# Mutating a minibinder against an SbsA Ig-like domain

The target is an SbsA Ig-like domain-containing protein from Phenylobacterium sp.

Target sequence: MRPGGLAVVAALAMAAPAQAAQAQDQIAPTDAPKVIGTFPPSGSLVPAGIGQIQVTYDRPMMDKSWSFTTGGEQQFPEVDGGPVISDDHRTFSLAVKLQPNSTYVVWMNSGHYQNFKDEQGRSATPYRLTFKTSE

Starting binder: MSRRVLRNVEIDDDVRRVEVEDKGDYVEIAIYIYDPKEGIPDSYLVRILKEDAIKIVKIRGKDYRFEYDKEEDEVKIKRIR

Folding the sequences together gives this model.
Amino acid sequence: MRPGGLAVVAALAMAAPAQAAQAQDQIAPTDAPKVIGTFPPSGSLVPAGIGQIQVTYDRPMMDKSWSFTTGGEQQFPEVDGGPVISDDHRTFSLAVKLQPNSTYVVWMNSGHYQNFKDEQGRSATPYRLTFKTSE
Amino acid sequence: MSRRVLRNVEIDDDVRRVEVEDKGDYVEIAIYIYDPKEGIPDSYLVRILKEDAIKIVKIRGKDYRFEYDKEEDEVKIKRIR
Repeated sequence: MRPGGLAVVAALAMAAPAQAAQAQDQIAPTDAPKVIGTFPPSGSLVPAGIGQIQVTYDRPMMDKSWSFTTGGEQQFPEVDGGPVISDDHRTFSLAVKLQPNSTYVVWMNSGHYQNFKDEQGRSATPYRLTFKTSE
Repeated sequence: MSRRVLRNVEIDDDVRRVEVEDKGDYVEIAIYIYDPKEGIPDSYLVRILKEDAIKIVKIRGKDYRFEYDKEEDEVKIKRIR
């Protein structure tokens, strides 16, 4: 059984009804989901301490299926709780504890870790998030 | 977090992080491996009926025995192969 069934109630109602309800050909069958936003924004400077990493995709995504990795670069932030998906299934939030004066790199999918997937099982385009923390 | 997480979890050294949620007739067990050098690259979800409380699951080529002890309200996870 797929993990996404538990978040079924609200997120399915939010699946882009104007785009999905049409007899349309604007989305190619092979298009991968892609990140359209993060928090922190990539390249930004944010406070240290307890915070969140958020990633938002261009479509509803499969629940309990993710790959947050280092990509072999920097040490992964300390995780304070497991990822949580939003009701519309487009945003994952990961609670973290960030050290001061640090650089972080977090990949959403990388290499053979491709578990961010849309509800049709298509793996999302890898995305590299980097940000720094202040004192 | 609004979910009930069971506190009595006995795990084998091969499983690094476990969350267990009581769903009434069954328990739902989310496991993942946290490694500062790798992150959290995978997740696995296992469901165990409280009335049929042992399940063997293959994860990454290894066999794990998942057990829910109804008397103690406890989950045990042990690698067996």

All structures and binding outcomes here are computational estimates, and none has been measured.

## Mutant 1

Problem. Say whether the binder mutations P36->I, P41->W, D42->Y and R60->L raise binding.

Solution. They don't; predicted binding is flat, so the starting design remains the running best. Binder P41 only grazes the target, whereas W41, in a shifted pose, packs against target W66, F76, V79 and L94. Meanwhile, Y42 loses aspartate's hydrogen bond to target N115 and L60 leaves target Y113, so gains and losses may cancel.

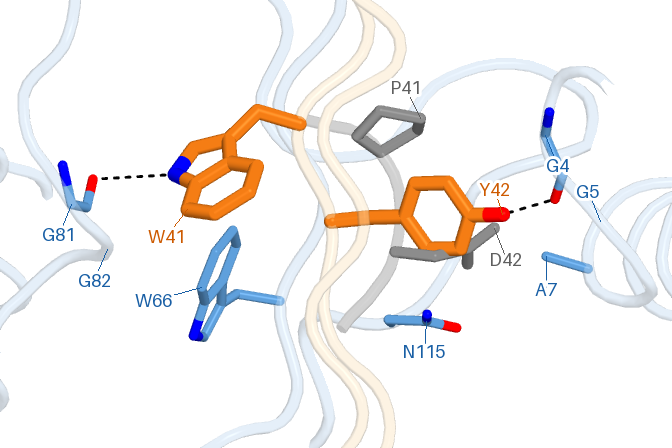
P41->W and D42->Y, with old side chains gray, new ones orange, and target residues including W66 and N115 blue. These views use one predicted model apiece and draw its polar contacts as dashes; a bond that most other predictions lack is treated as absent in the text.

## Mutant 2

Problem. How does the mutant with K23->H and L45->I compare with the running best in affinity?

Solution. It is predicted to fall short. Binder L45 rests against target K64, while K23 makes no lasting contact. Branching nearer the backbone may fit poorly at 45, but the mutant cannot be placed reliably.

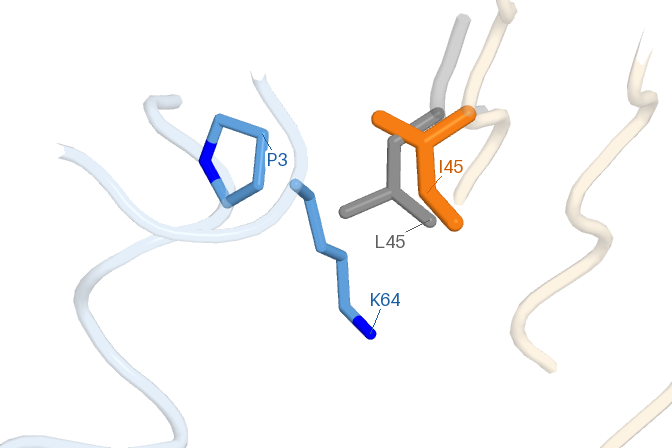
L45->I near target K64, overlaid on the earlier pose.

## Mutant 3

Problem. Would R3->H, E28->D, R47->L and R60->H make the binder better?

Solution. Probably not; it looks far worse in the prediction. Of the original residues, only R60 touches the target, at Y113. Removing arginines also makes the binder less positive, but without a dependable pose the cause stays open.

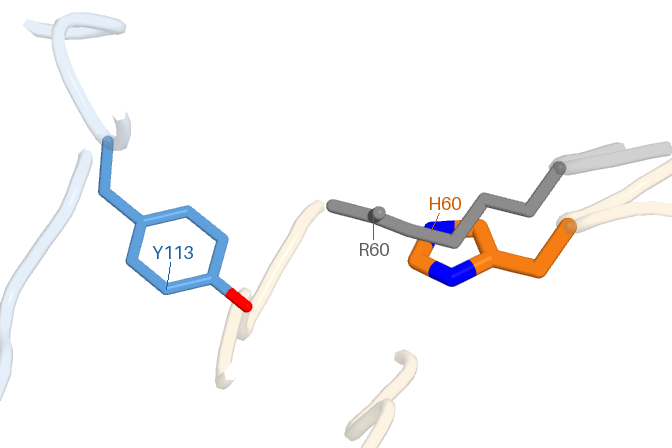
R60->H near target Y113, overlaid on the earlier pose.

## Mutant 4

Problem. Say whether R17->E and R47->H raise binding.

Solution. They don't; they lower predicted binding. Neither strand arginine holds a steady target contact and the mutant's placement is uncertain, so contacts do not explain the drop.

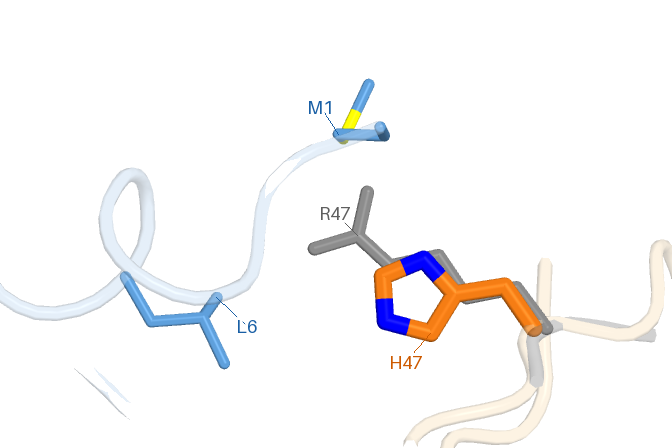
R47->H with target M1 and L6, overlaid on the earlier pose.

## Mutant 5

Problem. How does affinity with K23->E, E38->T, I40->V and D42->S compare with the running best?

Solution. Computed affinity falls short. Binder I40 packs against target F68, P83 and L94, and binder D42 hydrogen-bonds to target N115. Shorter side chains may reach these partners less well, though no clear pose emerges.

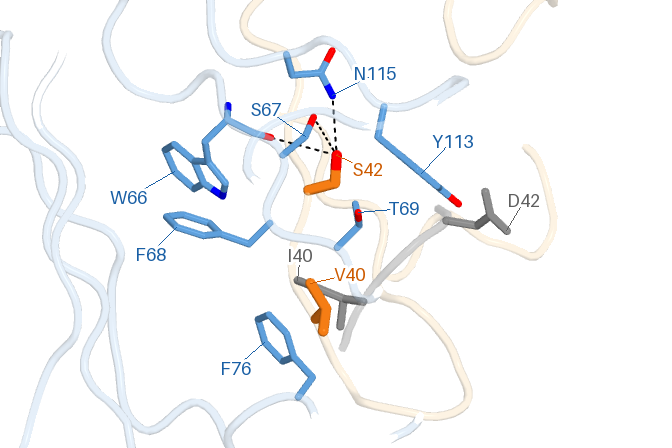
I40->V and D42->S with target F68, Y113 and N115.

## Mutant 6

Problem. Would E28->D, E38->Q, I40->T and S43->G improve the binder?

Solution. Probably not; predicted binding is far worse. Threonine brings polarity to a hydrophobic contact, and glycine lacks the serine side chain that sits by target K64 and W66. Either could matter, but the new binding geometry is unresolved.

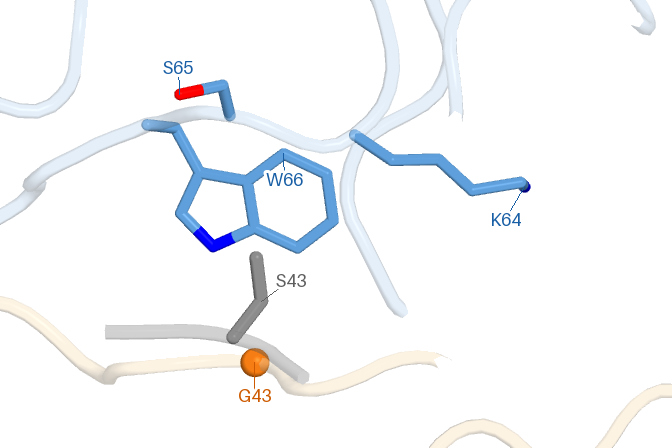
S43->G beside target K64, S65 and W66, overlaid on the earlier pose.

## Mutant 7

Problem. Say whether E19->M and R60->Y strengthen binding.

Solution. They don't; modelled binding weakens. Binder E19 has no regular partner at this stage, and R60 lies against target Y113. With no trustworthy pose, neither mutation can be singled out.

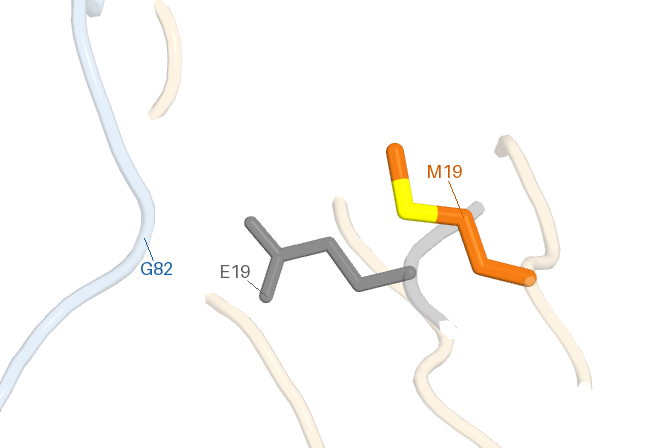
E19->M near target G82, overlaid on the earlier pose.

## Mutant 8

Problem. How does the mutant with E38->K and P41->Y compare with the running best?

Solution. It far outperforms it in predicted affinity and becomes the running best. Position 38 stays peripheral. Y41, on the binder's fourth strand, replaces a glancing contact with packing against target W66, F68, F76, V79, P83 and L94, and hydrogen-bonds to the backbones of target F68 and G82.

Tyrosine plausibly helps by supplying a ring for this hydrophobic patch and the backbone NH that proline lacks. As the pose shifts, binder E21 forms a salt bridge with target K64, and binder Y34 and G39 bond to the backbones of target V79 and T70, respectively.

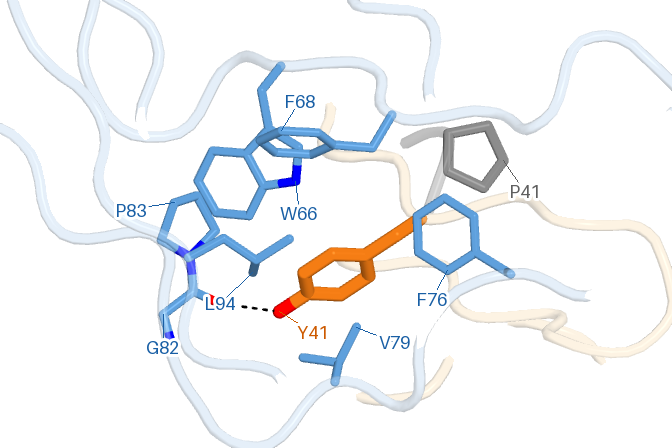
P41->Y among target W66, F68, F76, V79 and L94.

## Mutant 9

Problem. Would Y34->W and L45->D make the binder better?

Solution. Probably not; it is computed to be far worse. The pose moves, and W34 still touches target V79 but loses tyrosine's hydrogen bond there and its packing with target F76. D45 stays against target M62 and K64, where a charge may suit their nonpolar portions poorly.

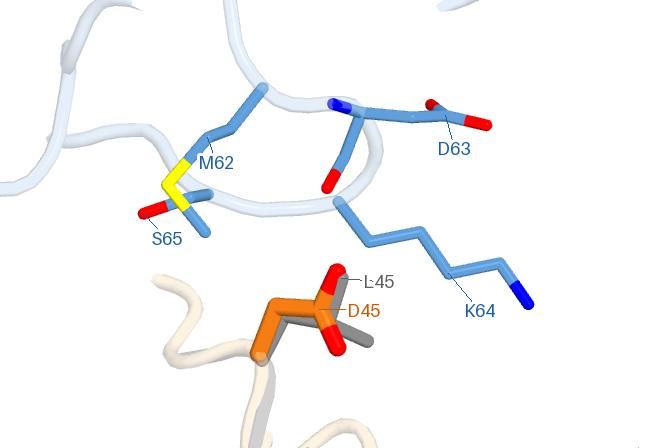
L45->D near target M62 and K64, with the old binder overlaid on the new pose.

## Mutant 10

Problem. Say whether K37->R, G39->S, I40->T and R47->M raise binding.

Solution. They don't; predicted binding drops sharply. S39 preserves the backbone bonds to target T69 and T70, and T40 still meets target Y113 while adding T69. These contacts leave the loss unexplained.

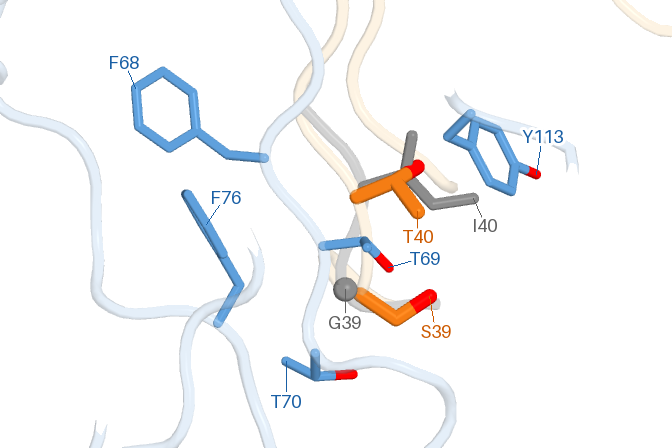
G39->S and I40->T with target T69, T70 and Y113.

## Mutant 11

Problem. How does affinity with E10->N, K38->E, Y44->Q and K78->Y compare with the running best?

Solution. It is predicted to be higher, and these mutations carry forward. In a binder loop, Q44 packs against target N115 as tyrosine does, while positions 10 and 78 stay off the interface. Binder Y34 switches its hydrogen bond from target V79 to P77, and binder P36 and Y41 gain bonds to the backbones of target F76 and G81, which may account for the improvement. Doing well with E38 restored also suggests that Y41 drives mutant 8's gain.

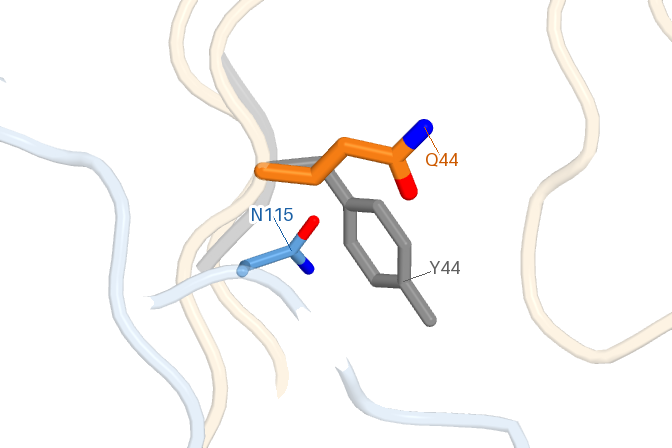
Y44->Q beside target N115, with the old binder overlaid on the new pose.

## Mutant 12

Problem. Would I29->V, Y41->P, D63->I and Y78->R improve the binder?

Solution. Probably not; modelled binding is worse. Only position 41 contacts the target, and proline gives up packing with target W66 and L94 and hydrogen bonds to target G81 and G82. Binder Y34, P36 and G39 lose bonds too, suggesting that Y41 steadies its surroundings.

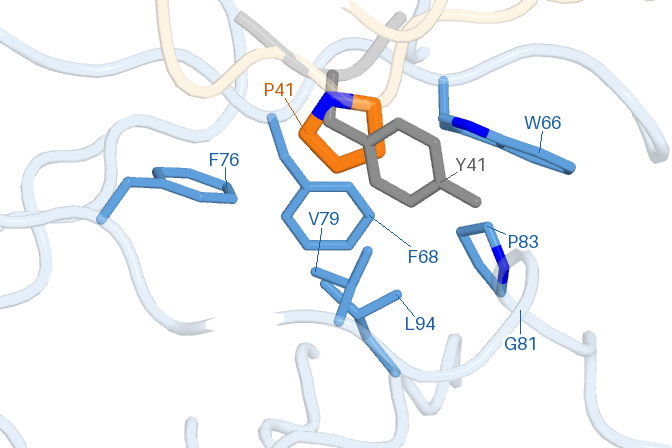
Y41->P among target W66, F68, F76 and L94.

## Mutant 13

Problem. Say whether L45->F and R65->Q raise binding.

Solution. They don't; they are expected to lower it. F45 retains leucine's contacts with target M62 and K64 and adds target S65, while binder position 65 has no steady partner. The ring may fit less comfortably, but the contacts show no clear cause.

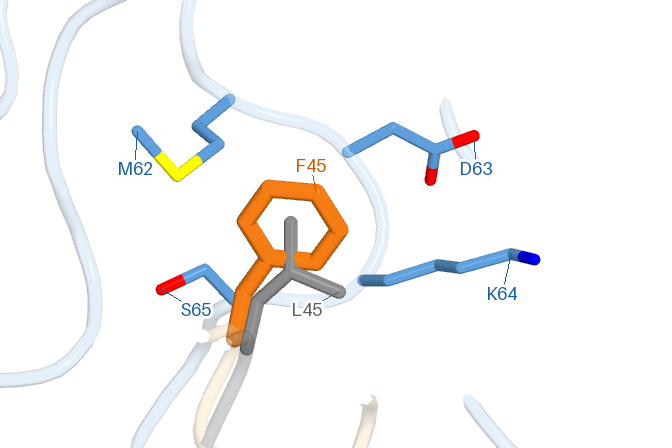
L45->F beside target M62, K64 and S65.

## Mutant 14

Problem. How does the mutant with E21->A and Y34->D compare with the running best?

Solution. It matches it closely in predicted affinity and is not kept. A21 loses the salt bridge to target K64, and D34 loses tyrosine's contacts with target P77 and V79. These interactions appear dispensable here, although new packing between binder D42 and target S67 may compensate.

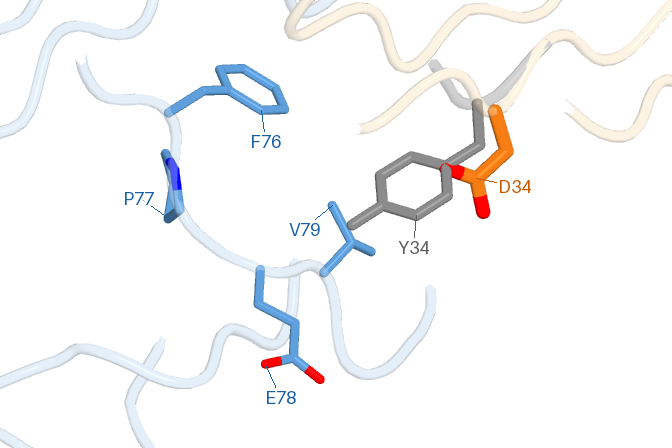
Y34->D with target F76, P77, E78 and V79.

## Mutant 15

Problem. Would I54->G and R60->S make the binder better?

Solution. Probably, yes; predicted binding improves, making this the running best. Neither new residue holds a target contact, and R60's hydrogen bond to target Y113 disappears. Binder Y32 gains packing with target G82 and binder S43 a backbone bond to target N115, while Y41 loses its packing with target F68 and its bond to target G82. Any benefit seems indirect.

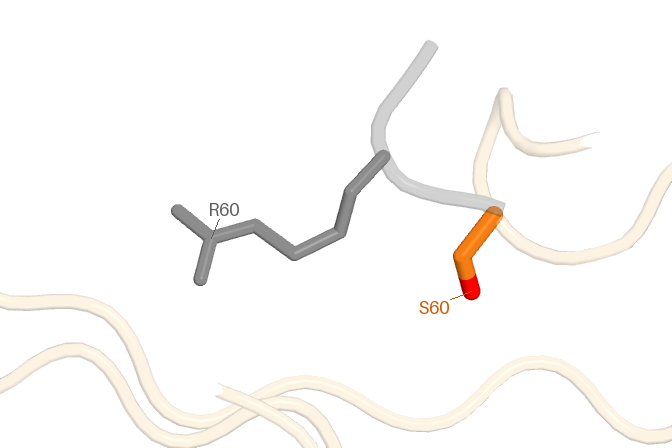
R60->S, with the old binder overlaid on the new pose and no target residue close enough to draw.

## Mutant 16

Problem. Say whether Y34->F and S43->L strengthen binding.

Solution. They don't; computed binding is much weaker. Both remove a hydroxyl: F34 loses the bond to the backbone of target P77, and L43 loses bonds to target K64 and N115. Since mutant 14 tolerates losing Y34, the bulkier, nonpolar residue at 43 is the likelier cause.

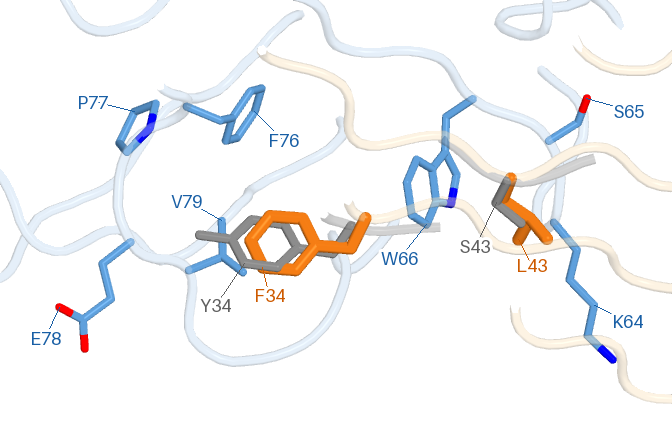
S43->L and Y34->F with target K64, W66, P77 and V79.

## Mutant 17

Problem. How does affinity with A30->H and S43->N compare with the running best?

Solution. It falls short in the prediction. N43 keeps serine's bonds to target K64 and W66 but not to target N115. H30 packs against target K64, which alanine only brushes, and binder E21 loses its salt bridge as the pose shifts. Added bulk at either position may be responsible.

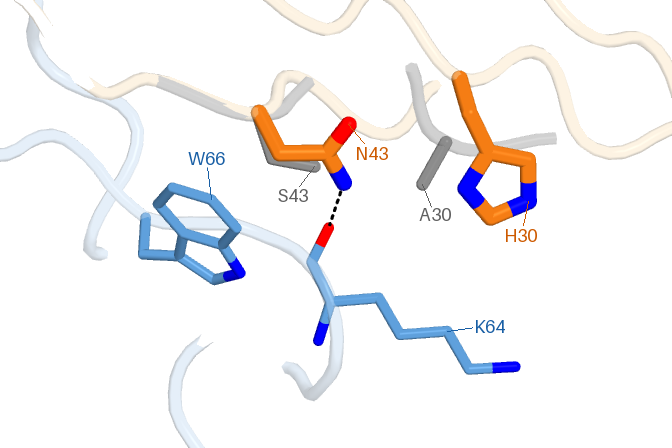
S43->N and A30->H beside target K64 and W66.

## Mutant 18

Problem. Would R17->L, Y32->W, Y34->S and I40->M improve the binder?

Solution. Probably not; modelled binding looks far worse. W32 and M40 keep their predecessors' partners, but S34 lets go of target F76, P77 and V79, and binder R3 approaches the like-charged target K64. Given mutant 14, losing Y34 seems insufficient alone; repulsion or altered packing may contribute.

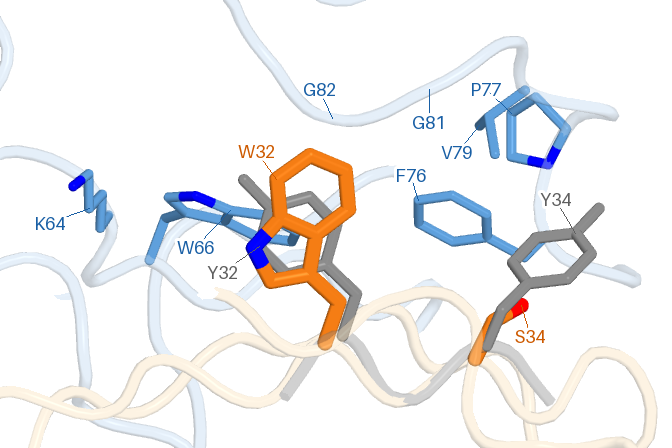
Y32->W and Y34->S with target W66, F76, P77, V79 and G82.

## Mutant 19

Problem. Say whether K37->Q, Y41->F, S43->W and Q44->S raise binding.

Solution. They don't; predicted binding falls steeply. F41 still covers the hydrophobic patch but loses the bond to target G81. W43 loses serine's bonds to target K64 and N115, though S44 gains one to N115. Crowding at 43 and the missing hydroxyl at 41 are both plausible causes.

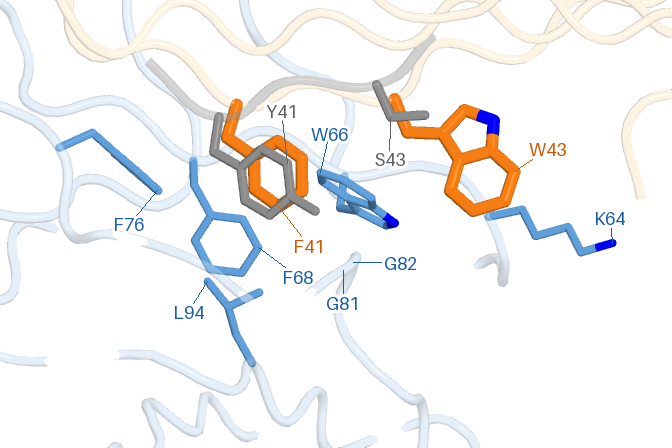
Y41->F and S43->W with target K64, W66, F68 and G81.

## The resulting design

Mutant 15 is the best overall, with far better predicted binding than the start. It carries E10->N, P41->Y, Y44->Q, I54->G, R60->S and K78->Y.

Final binder: MSRRVLRNVNIDDDVRRVEVEDKGDYVEIAIYIYDPKEGIYDSQLVRILKEDAGKIVKISGKDYRFEYDKEEDEVKIYRIR

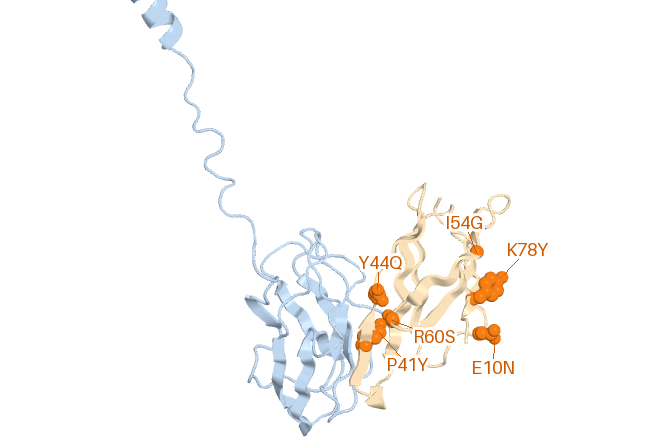
The final complex, with the target pale blue, the binder pale orange, and side chains that differ from the start as orange spheres.

## What this target wants

The predictions favor a binder strand whose G39, Y41 and S43 pair backbone to backbone with target T70, F68 and W66. At 41 they favor tyrosine, whose ring packs among target W66, F76, V79 and L94 and whose hydroxyl can reach the target backbone. Mutants with proline or phenylalanine there fare worse, and one with tryptophan only matches the start, always alongside other mutations.

Nearby, the favored binder residues are a small, polar serine at 43, isoleucine at 40 against target Y113, and leucine at 45 against target M62 and K64. Every mutant altering one of these fares worse, though none isolates the change. Binder D42 adds hydrogen bonds to target S67 and N115, while binder E21, Y34 and R60 appear replaceable in some combinations. The predictions argue against proline at 41, glycine or extra bulk at 43, threonine at 40, and an acidic or aromatic residue at 45.